Designing a nanobody against DsbG

The target is the thiol:disulfide interchange protein DsbG from Acidithiobacillus.

Target sequence: MDPNCIWCHRFYEKAMPLVRSGKLHLRVALVGYLKPTSAAKAAAILAAENPAQALAFDESHFNVITEEGGIRPDYQAPLAIRRAVSDNTQLLAETGEEATPTLLYYTKAKRWHLQHGLGLLGLHNILATIA

Starting nanobody, numbered sequentially along its chain: EVQLVESGGGVVQPGGSLRLSCAASGFTISDYNMYWYRQAAGIERELIANIFDESSTYYVDSVKGRFTISRDNSENTMYLQMNSLRAEDTGLYYCARNSAPIGGVDIQPGDGLHWGQGTLVTVSS

Every structure and binding outcome here is a computed prediction, and none is an experimental measurement.

Problem: How does the starting nanobody respond to I102Y, V105F and I107D together in CDR3?

Solution: The variant scores below the start, which remains the current lead. Originally, binder I102 grazes a target helix, V105 rests against target L30, P51 and A52, and I107 nestles among target M16, L26, V28 and L55. The variant cannot be placed reliably. Crowding or buried charge may hurt, but no mutation can be singled out.

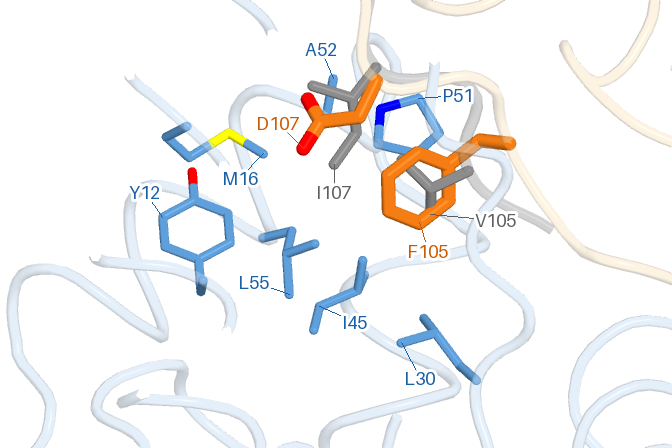
V105F and I107D, with old side chains gray, new ones orange, and target residues including M16, L30 and L55 blue. Dashes in these pictures mark polar contacts in a single prediction; the discussion ignores those that don't recur across predictions.

Problem: What happens with I107L alone?

Solution: The calculation favors it, making this the current lead. Leucine keeps the backbone hydrogen bond with target L26 and the contacts with L26, V28 and L55, while trading target M16 for Y12 and A52. Branching farther from the backbone may suit this hydrophobic patch better.

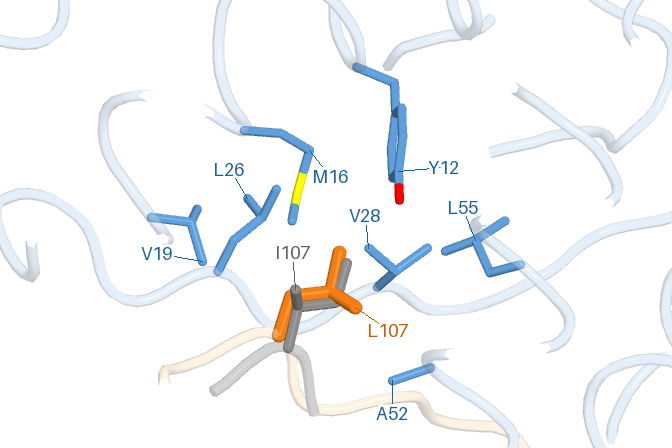
I107L among target Y12, M16, L26, V28, A52 and L55.

Problem: What is the effect of G103D in CDR3?

Solution: It scores far below the current lead and is dropped. The glycine backbone hydrogen-bonds to target N88, whereas the variant has no dependable modelled position. Aspartate probably adds bulk and charge where the loop must approach closely.

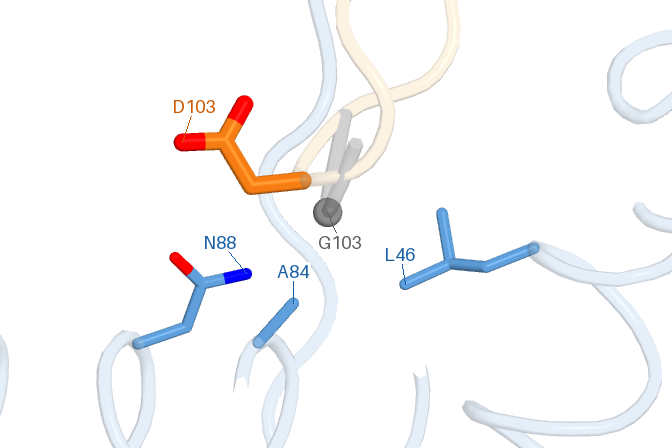
G103D with target L46, A84 and N88.

Problem: How does Y58R in CDR2 fare?

Solution: It is predicted to stabilize the complex and is carried forward. Tyrosine makes no lasting target contact, but arginine lies against target A47 and hydrogen-bonds to its backbone. The long, flexible side chain appears to reach a carbonyl that the rigid ring misses.

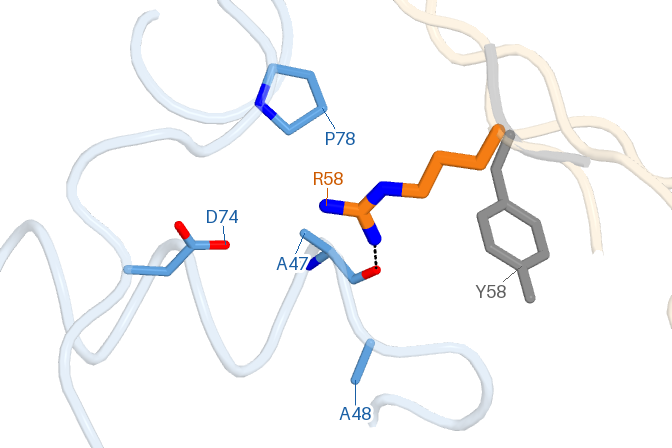
Y58R with target A47, A48, D74 and P78.

Problem: What about S56W, nearby in CDR2?

Solution: The calculation strongly disfavors it, so serine stays. Both residues lean on target P78, so the contacts do not explain the drop. The indole may simply be too large here.

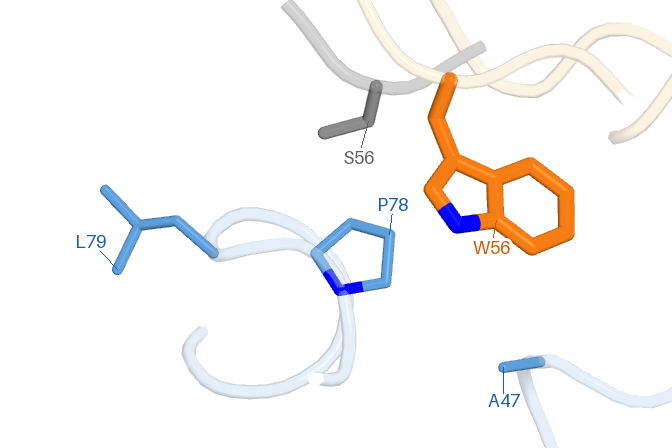
S56W with target A47, P78 and L79.

Problem: What follows from G112N in CDR3?

Solution: This variant scores above the current lead and replaces it. Glycine has no persistent target contact, and asparagine only brushes target A52. Elsewhere, binder D53 gains a hydrogen bond to the backbone of target A80, so the benefit may be indirect, through the way the loops settle.

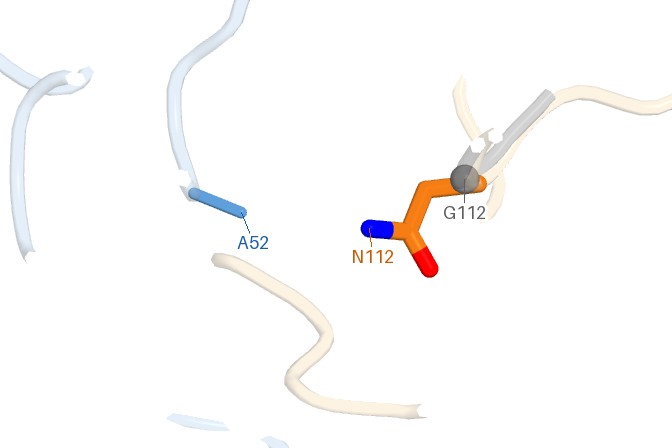
G112N beside target A52.

Problem: How does G103I, a hydrophobic substitution, compare with the current lead?

Solution: It is predicted to destabilize the complex greatly, and glycine is retained. Isoleucine touches target A84 and keeps the bond to N88, but loses the backbone pairing with target L30. Binder D53 also lets go of target A80, and binder S99 of target R27. Since aspartate fares badly too, the likely problem is having a side chain here at all.

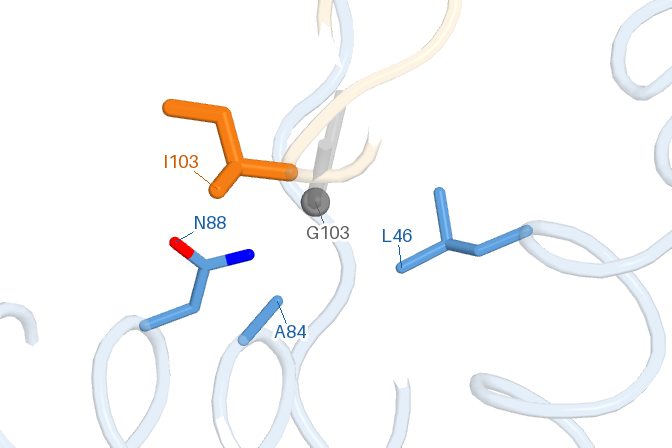
G103I with target L46, A84 and N88.

Problem: What results from combining F52L in CDR2 with G103L and G104E in CDR3?

Solution: The combination scores far below the current lead and is discarded. Binder L52 keeps target P78 and I81 but loses A47. Binder E104 forms a salt bridge with target R27, where glycine only skims V28 and L46, and binder D106 gains a hydrogen bond to target H25. However, position 103 again loses its backbone bond with target L30. That loss may outweigh the gains, though this trial cannot separate them.

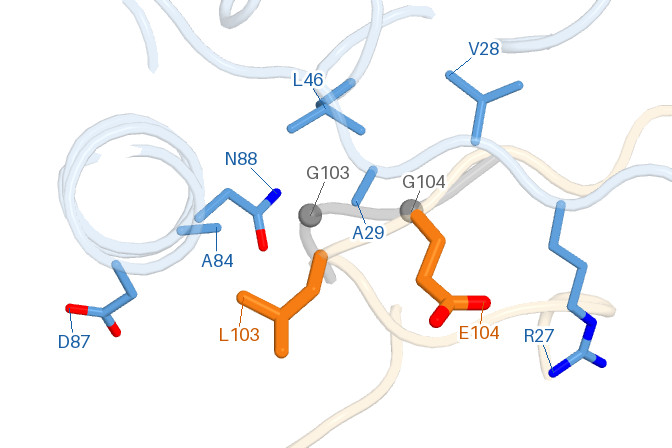
G103L and G104E with target R27, V28, L46 and N88.

Problem: How does the calculation treat L107R?

Solution: It is heavily disfavored, leaving the current lead unchanged. Leucine sits among target Y12, L26, V28, A52 and L55, while the arginine variant yields no trustworthy arrangement. A long, charged side chain would probably pay dearly for shedding water in this nonpolar patch.

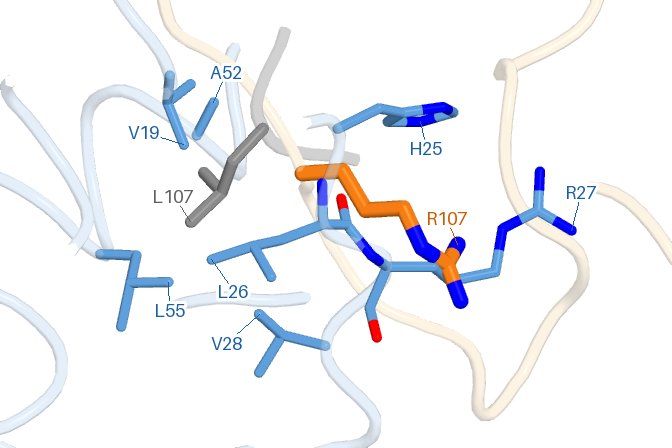
L107R laid onto the earlier design's pose, with target L26, V28, A52 and L55.

Problem: What do R58W, G103V and V105G do together?

Solution: They are predicted to destabilize the complex severely, and none is kept. In the current lead, binder R58, G103 and V105 hydrogen-bond to the target backbone at A47, L30 and V28, respectively. The variant's placement is uncertain. Plausibly, tryptophan lacks arginine's reach, valine crowds position 103, and glycine gives up the packing against target P51 and A52.

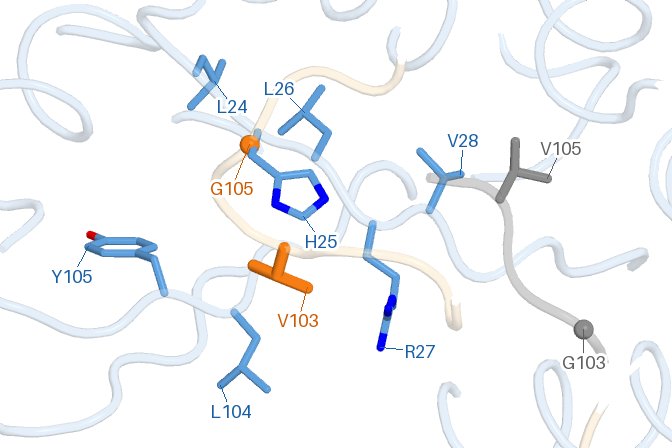
V105G and G103V laid onto the earlier design's pose, with target L26, R27 and V28.

Problem: Where does a variant with S56M, S99Q and V105Q rank?

Solution: It scores far below the current lead, which stands. Beforehand, binder S56 touches target P78, the S99 backbone bonds to target R27, and V105 meets target P51 and A52. No convincing model of the new contacts emerges. Polar glutamine may be unsuited to valine's nonpolar site, but either enlarged serine position could contribute.

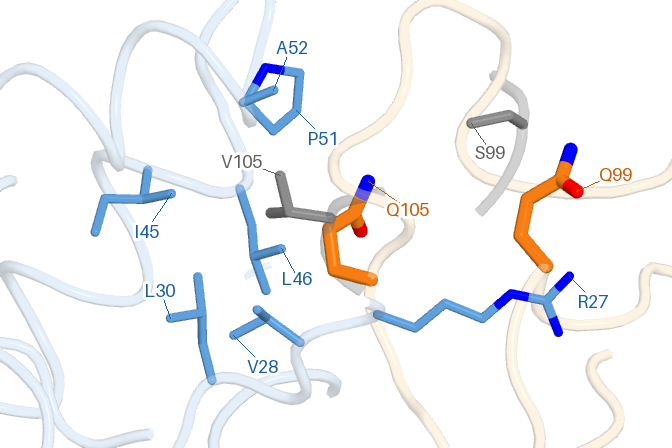
V105Q and S99Q with target R27, V28, P51 and A52.

Problem: How do F52I, D53Y and S99D perform as a set?

Solution: The calculation strongly disfavors them, so all are set aside. They replace the binder's aromatic ring against target A47, P78 and I81, its aspartate bonded to target A80, and its serine beside target R27. Lost packing and hydrogen bonding in CDR2 could be responsible, but without a reliable structure the cause remains open.

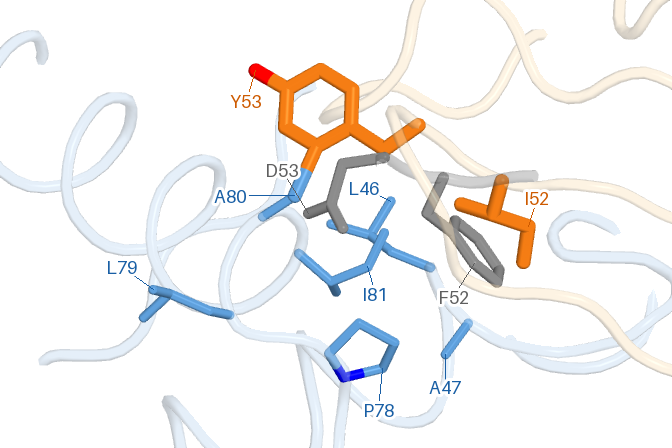
F52I and D53Y with target A47, P78, A80 and I81.

Problem: What comes of A100W in CDR3?

Solution: A large destabilization is predicted, and the mutation is rejected. Tryptophan contacts target R27 as alanine does, and binder D106 gains a hydrogen bond to target H25. Yet binder L47, S99 and L107 lose contacts with target E49, R27 and Y12, respectively. The bulky ring may shift the surrounding interface.

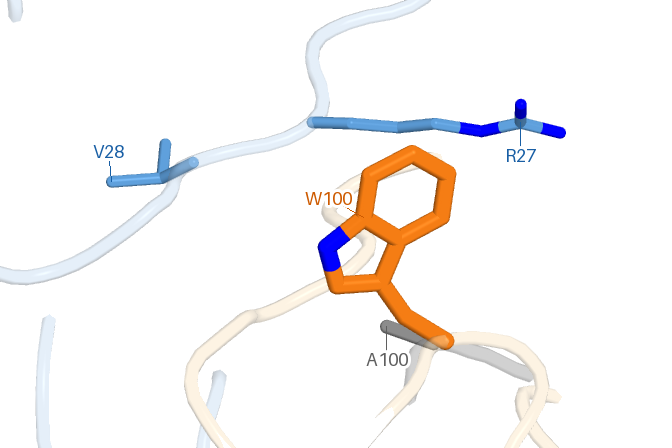
A100W with target R27 and V28.

Problem: What happens when Y35R in CDR1 joins A100L and L107T?

Solution: The trio scores above the current lead, and all are carried forward. Binder R35 hydrogen-bonds to the backbone of target E49, which tyrosine hardly reaches, and binder L100 maintains contact with target R27. Binder T107 trades leucine's broad packing for target M16 and L26, keeping the backbone pairing and adding a side-chain hydrogen bond to the L26 backbone. Binder V105 gains target L30 and L55, and D106 gains target H25, while binder S99 and D106 lose their bonds to R27. Threonine may be tolerated because its hydroxyl finds a partner, but this trial isolates no mutation.

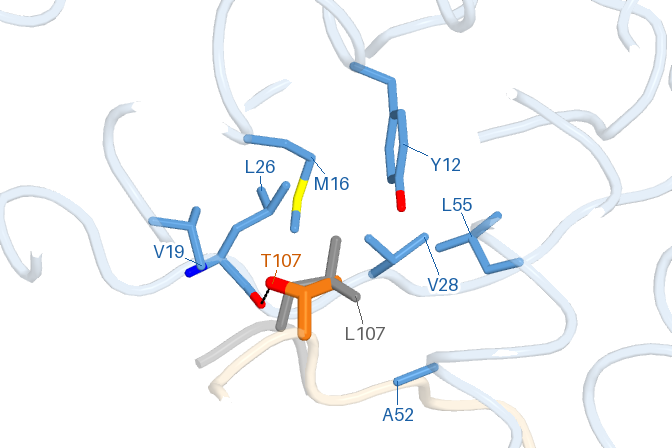
L107T with target M16, L26, V28 and L55.

Problem: What does the reversal R35Y do on its own?

Solution: It is disfavored by the calculation, so arginine stays. Tyrosine loses the hydrogen bond to the target E49 backbone and finds no stable replacement. This isolates a benefit from binder R35, probably through that bond, while the separate effects of A100L and L107T remain unknown.

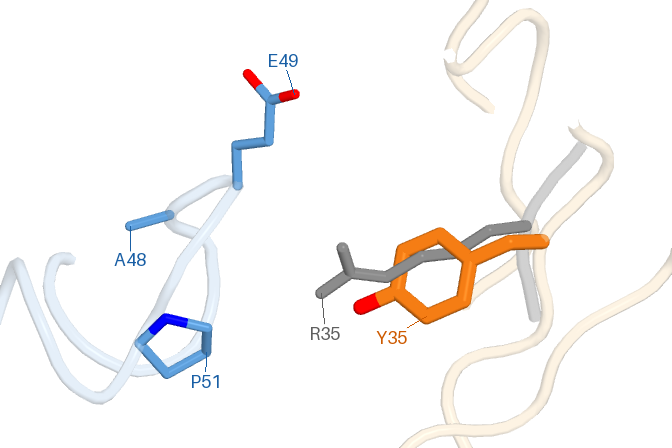
R35Y with target A48, E49 and P51.

The best design overall carries Y35R, Y58R, A100L, I107T and G112N, and scores far above the start.

Final sequence: EVQLVESGGGVVQPGGSLRLSCAASGFTISDYNMRWYRQAAGIERELIANIFDESSTRYVDSVKGRFTISRDNSENTMYLQMNSLRAEDTGLYYCARNSLPIGGVDTQPGDNLHWGQGTLVTVSS

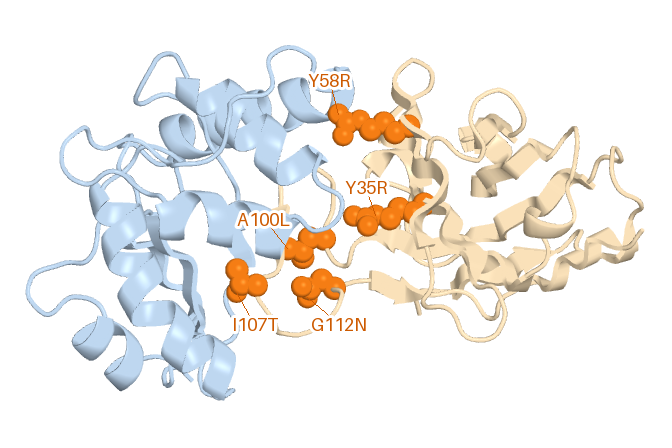
The final complex, with the target pale blue, the binder pale orange and side chains that differ from the start as orange spheres.

Against DsbG, the predictions favor a CDR3 that pairs backbone to backbone with the target, joining binder G103, V105 and T107 to target L30, V28 and L26. They favor glycine at 103 and appear to prefer a compact hydrophobic residue at 105. At 107, leucine scores above isoleucine, and threonine is accommodated in the best combination.

Around that loop, the calculation favors arginines at binder positions 35 and 58, which reach the target backbone at E49 and A47. In the final model, R58 also forms a salt bridge with target D74. Binder F52, D53, S56 and I102 cover the target surface around P78, A80 and I81, and asparagine is favored at 112 despite little direct contact.

The predictions argue against a side chain at binder position 103, charge at 107, and tryptophan at 56 or 100. New contacts seem most useful when they leave the CDR3 backbone pairing intact.